Biochemist: The target is the competence protein ComFB from Gemmatimonadota.

Target sequence: MIRNLTEDRVTEAYRRLSAHFPSFCGCDSCRNDVLIFALNRLPPRYVASDEGKAVTEFQLEKGQNRADIDRTLIDGFKTVAMAPRCGKVKPQTL

Starting binder: GEEIEEKKEYLKDILRIFYETGDDDYLLIMLKIEDPDLPEETINEFKEGSKNMDEEGFEEYADEVLDKQYNQ

Structural biologist: All structures here are computed rather than measured, and each effect reflects how a prediction model scores the interface.

Biochemist: What happens with Y10M/I29T in the binder?

Structural biologist: The modelled interface deteriorates, and the pose shifts. Y10, in the first helix, lies against the target's R66 and A67 and hydrogen-bonds to its D70, while methionine finds no lasting contact. T29, in the second helix, still meets target I74. Either change could contribute.

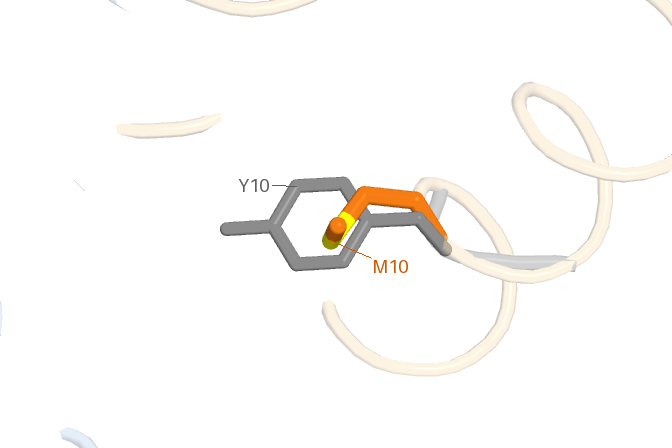
Y10M with the old binder laid onto the new pose, in close-up colours of gray for old side chains, orange for new and blue for target residues, though none is near enough to draw here. In every panel, a dashed line is a polar contact in that particular model; the text goes by what most predictions agree on, which may be fewer bonds.

Biochemist: And R16I/E34A?

Structural biologist: That is predicted to be tolerated, ranking about level with the start, which we keep. Binder position 16 has no regular partner either way. A34 gives up a salt bridge to target R66, so that pairing looks dispensable.

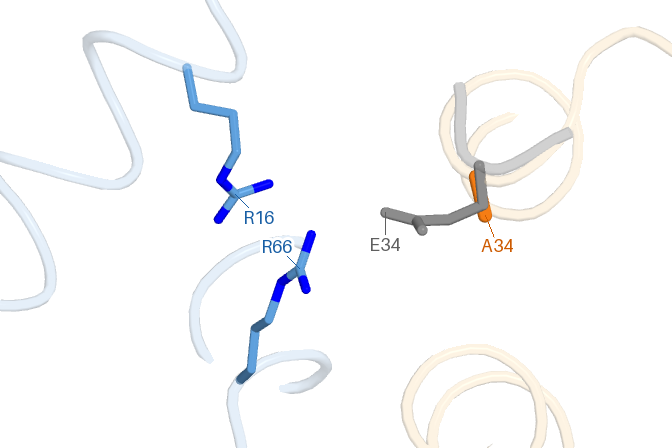
E34A beside target R16 and R66.

Biochemist: What about D13M/R16A, both in the first helix?

Structural biologist: It ranks far lower, with no reliable placement on the target. D13 only grazes target A67, and binder R16 has no stable contact, so the original contacts hardly explain this.

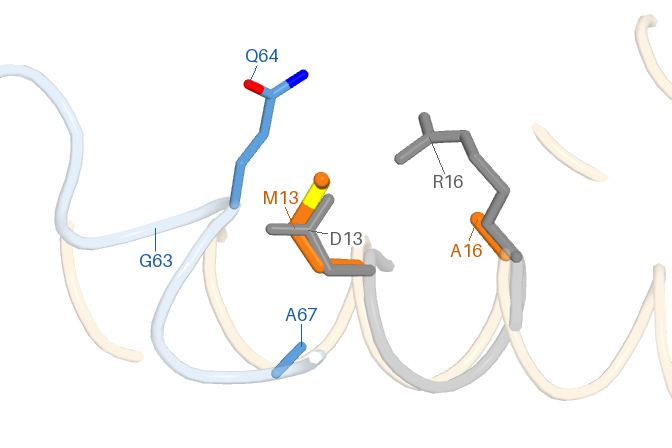
D13M/R16A with target G63, Q64 and A67.

Biochemist: How does I33S/E34Y fare in the second helix?

Structural biologist: It comes out behind. Serine keeps the isoleucine's contact with target H20 and adds a hydrogen bond to target R16, while Y34 loses the R66 salt bridge. Since that bridge seemed expendable, I suspect the smaller nonpolar surface at 33.

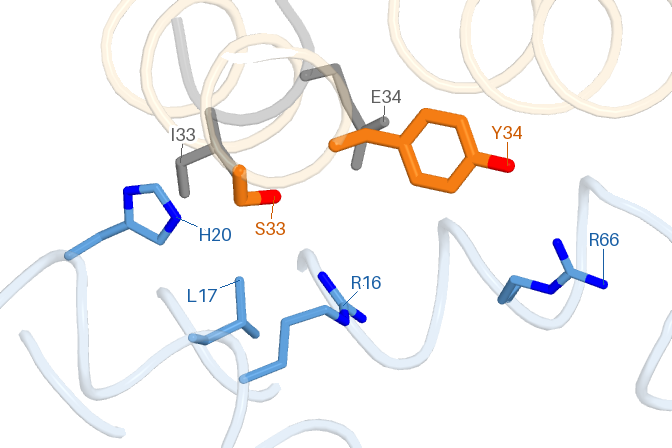
I33S/E34Y with target R16, L17, H20 and R66.

Biochemist: And Y10H/I33Q?

Structural biologist: The prediction puts it far behind and cannot settle on a pose. Both the tyrosine reaching target D70 and the isoleucine against target H20 are gone, so I cannot apportion the loss.

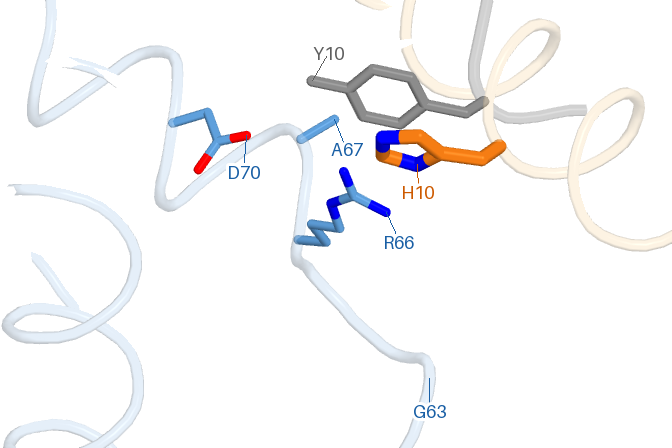
Y10H with target G63, R66, A67 and D70.

Biochemist: What does E9T/Y10Q do?

Structural biologist: It is predicted to be very damaging, leaving the binding mode uncertain. E9 has no consistent partner, which points toward Y10. Glutamine can hydrogen-bond but has no ring to lay against target R66 and A67.

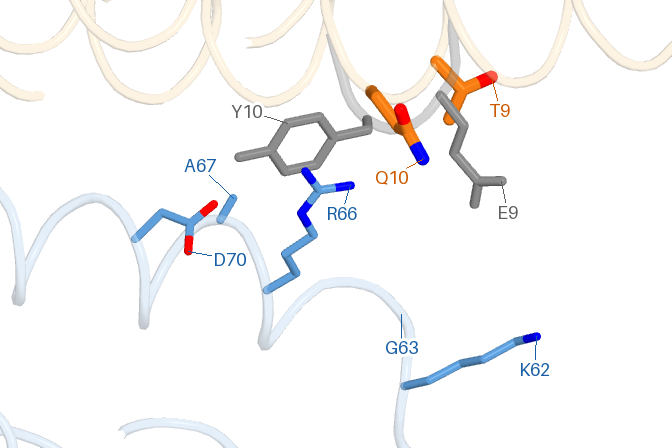
E9T/Y10Q with target K62, G63, R66, A67 and D70.

Biochemist: And E9W/Y10N at the same positions?

Structural biologist: This mutant ranks lower, again without a dependable pose. Asparagine is much shorter than tyrosine, and a neighbouring tryptophan apparently cannot stand in for the lost ring.

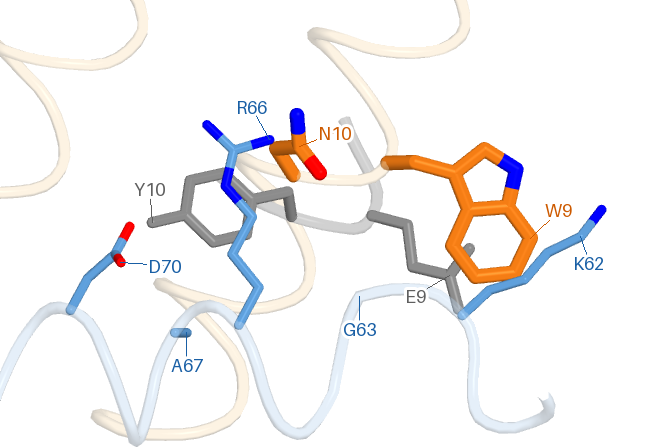
E9W/Y10N with target K62, G63, R66, A67 and D70.

Biochemist: What about Y10Q/D13E?

Structural biologist: It is far inferior by the score, with no convincing placement. D13E keeps the charge near target A67 but lengthens the side chain. Both Y10Q mutants fall sharply, suggesting that the tyrosine matters, though neither isolates it.

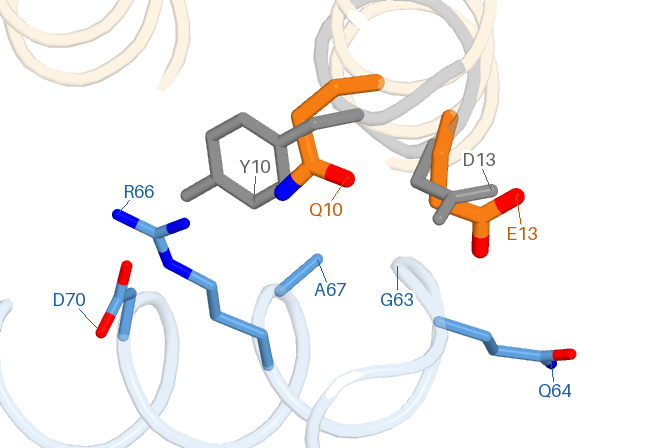
Y10Q/D13E with target G63, Q64, R66, A67 and D70.

Biochemist: What comes of E59D, in the fourth helix?

Structural biologist: The modelled interface improves, making this the best design so far. Neither residue holds a contact with the target, so any effect is presumably indirect. Binder M30 gains contacts with target A67 and R71, and binder D23 no longer sits close to the like-charged target D75. Binder Y26 loses its hydrogen bond to the A67 backbone.

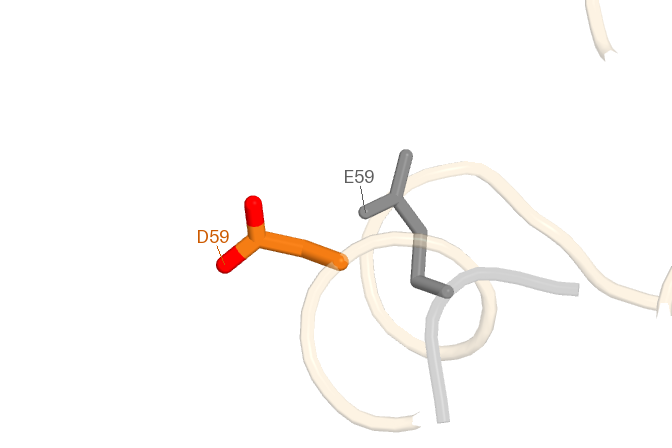
E59D, with no target residue near enough to draw.

Biochemist: With E59D carried forward, what about D13H/I33H?

Structural biologist: It ranks far lower, and no trustworthy pose emerges. In the best design so far, D13 rests against target N65 and I33 against target H20. A bulkier, polar ring may fit poorly at either site.

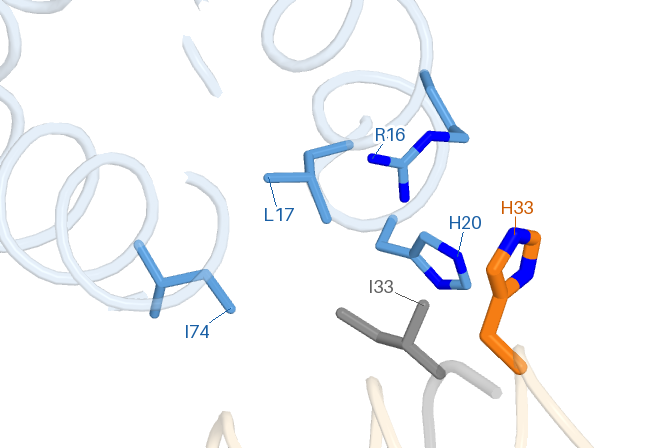
I33H with target R16, L17, H20 and I74.

Biochemist: And I14V/Y26F?

Structural biologist: That comes out ahead, and both changes stay. Position 14 only brushes target A67, before and after. Y26, in the second helix, contacts target R71, I74, D75 and K78, hydrogen-bonding to D75. Phenylalanine lies instead against A67, D70, R71 and I74. Binder D25 gains a salt bridge to K78, D23 meets R71, and M30 trades A67, D70 and R71 for target L17. Losing the hydroxyl may let the ring settle along the target helix, but I14V could share the credit.

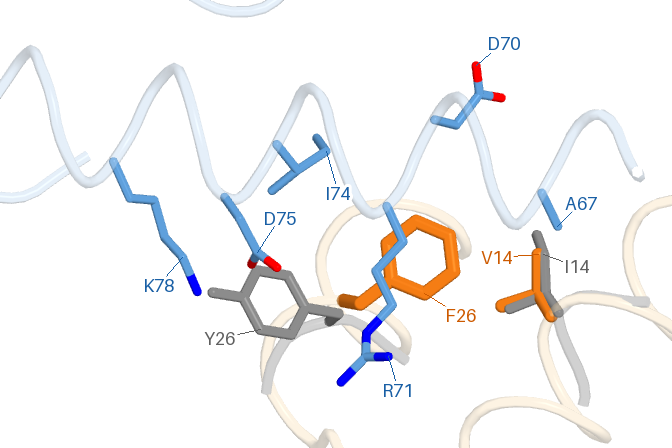
I14V/Y26F with target A67, D70, R71, I74, D75 and K78.

Biochemist: What does I33K do on its own?

Structural biologist: The modelled interface deteriorates sharply, and the binder has no well-defined position. This isolates the residue facing target H20. A compact hydrophobic side chain probably suits that spot better than a long, charged one.

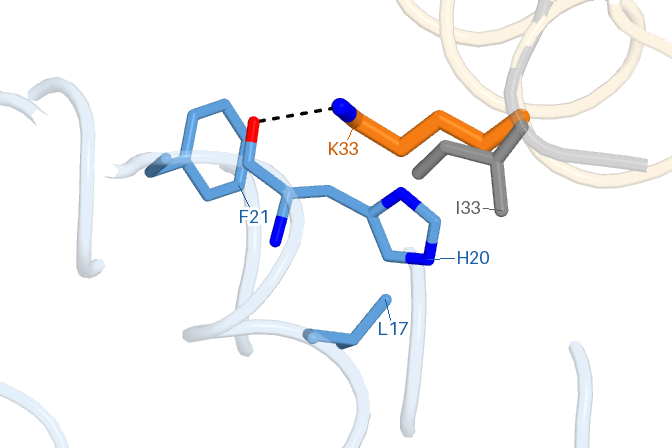
I33K with target L17, H20 and F21.

Biochemist: How about I29Y/I33N?

Structural biologist: It falls far behind in the prediction. Y29 keeps target I74 and also reaches target H20, while N33 touches H20 and hydrogen-bonds to it. However, the binder's D25 loses K78, and its F26 loses A67 and D70. As with serine at 33, a new hydrogen bond does not ensure a gain.

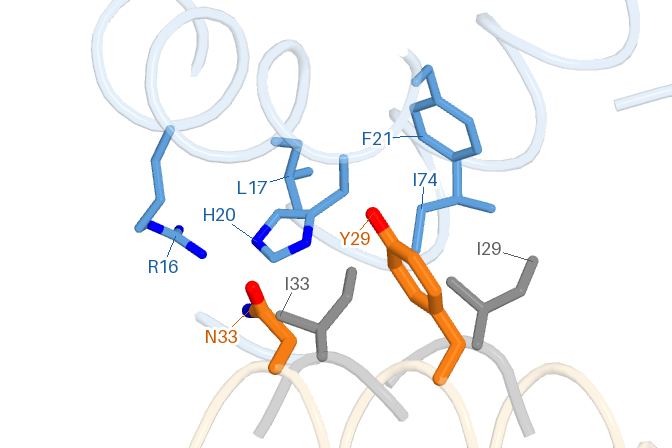
I29Y/I33N with target R16, L17, H20, F21 and I74.

Biochemist: And Y10W/T21S?

Structural biologist: It is greatly inferior by the score. Tryptophan still covers target R66, A67 and D70 and adds G63, but the hydrogen bond to D70 disappears. At the end of the first helix, serine lacks threonine's methyl group and scarcely reaches target R71. Either loss could matter.

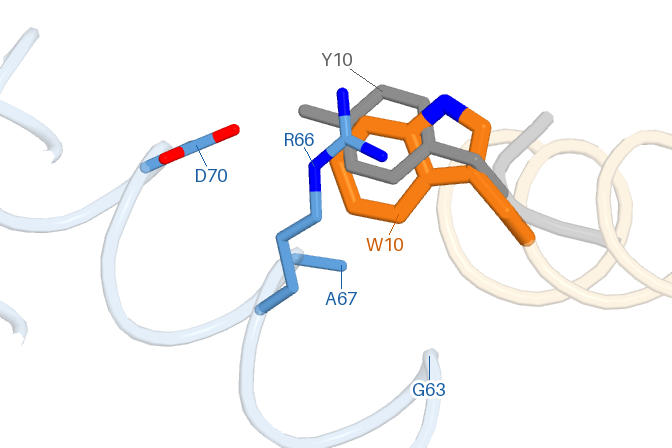
Y10W with target G63, R66, A67 and D70.

Biochemist: What about Y10D/F26S?

Structural biologist: The pair is predicted to be severely damaging, with no credible pose. It removes two rings that lie against target A67 and D70, and the aspartate may also be repelled by D70.

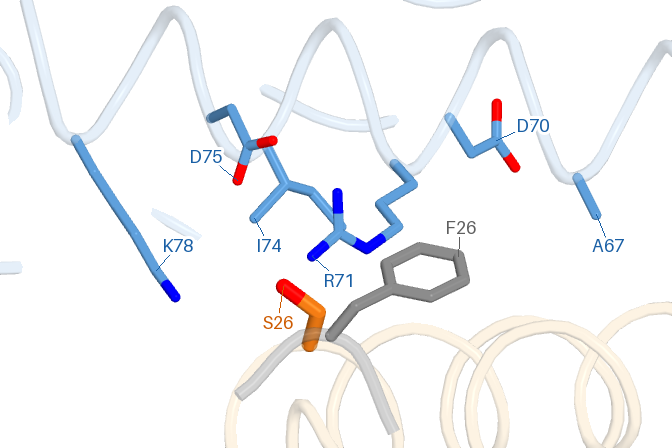
F26S with target A67, D70, R71, I74, D75 and K78.

Biochemist: And E48A/D54S, in the third helix and a loop?

Structural biologist: This mutant ranks higher and becomes the best design so far. Neither position engages the target before or after. Two negative charges go, but the contacts offer no explanation.

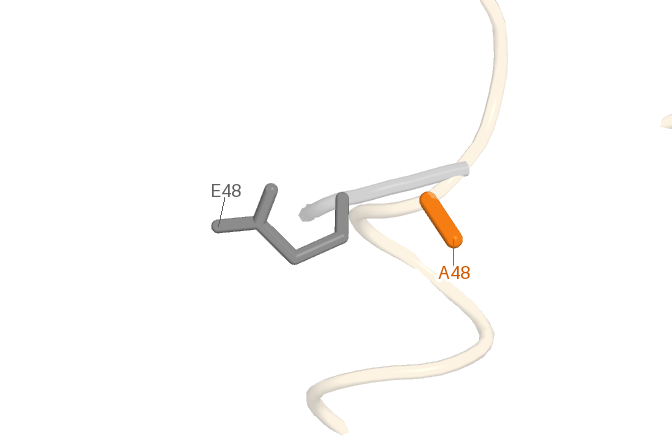
E48A, with no target residue near enough to draw.

Biochemist: What does I17V do in the first helix?

Structural biologist: It is predicted to be tolerated, ranking about the same, and is not adopted. Isoleucine touches target A67, D68 and R71, whereas the shorter valine keeps only A67. New contacts may compensate: binder R16 forms a salt bridge with D68, and binder D13 hydrogen-bonds to the A67 backbone.

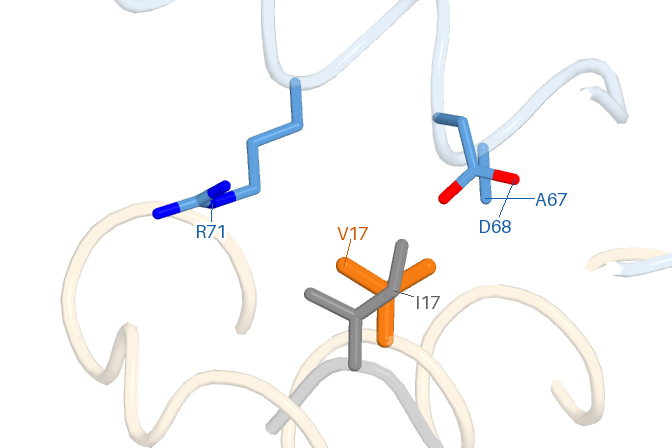
I17V with target A67, D68 and R71.

Biochemist: Which design is best overall?

Structural biologist: The one carrying I14V/Y26F/E48A/D54S/E59D. It ranks far above the start, and its interface is predicted with confidence.

Final sequence: GEEIEEKKEYLKDVLRIFYETGDDDFLLIMLKIEDPDLPEETINEFKAGSKNMSEEGFDEYADEVLDKQYNQ

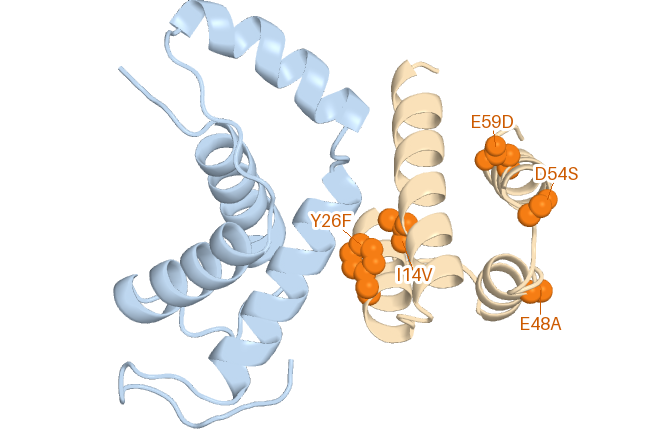
The whole final complex, with the target pale blue, the binder pale orange and side chains that differ from the start as orange spheres.

Biochemist: So what does this target want from a binder?

Structural biologist: The predictions favor two helices presenting mostly aromatic and hydrophobic side chains to the target helix running from R66 to K78, and to nearby L17 and H20. At binder position 10 they favor tyrosine, with its ring on R66 and A67 and a hydrogen bond to D70. Every mutant replacing it ranks lower, although each carries another change. Position 26 suits phenylalanine against D70, R71 and I74, and position 33 suits isoleucine against H20.

Around these, the binder's I29 meets I74, M30 meets L17 and T21 meets R71, while position 17 accepts isoleucine or valine against A67. Acidic binder residues add salt bridges, D23 to R71, D25 to K78 and E34 to R66, though the last seems optional and D23 also lies near the target's acidic D75.

The predictions argue against polar or charged residues at 33 and against giving up Y10. They also suggest caution with larger residues at 13, which appear only in paired changes. Positions away from the interface, such as 48, 54 and 59, can raise the ranking too, for reasons the contacts leave open.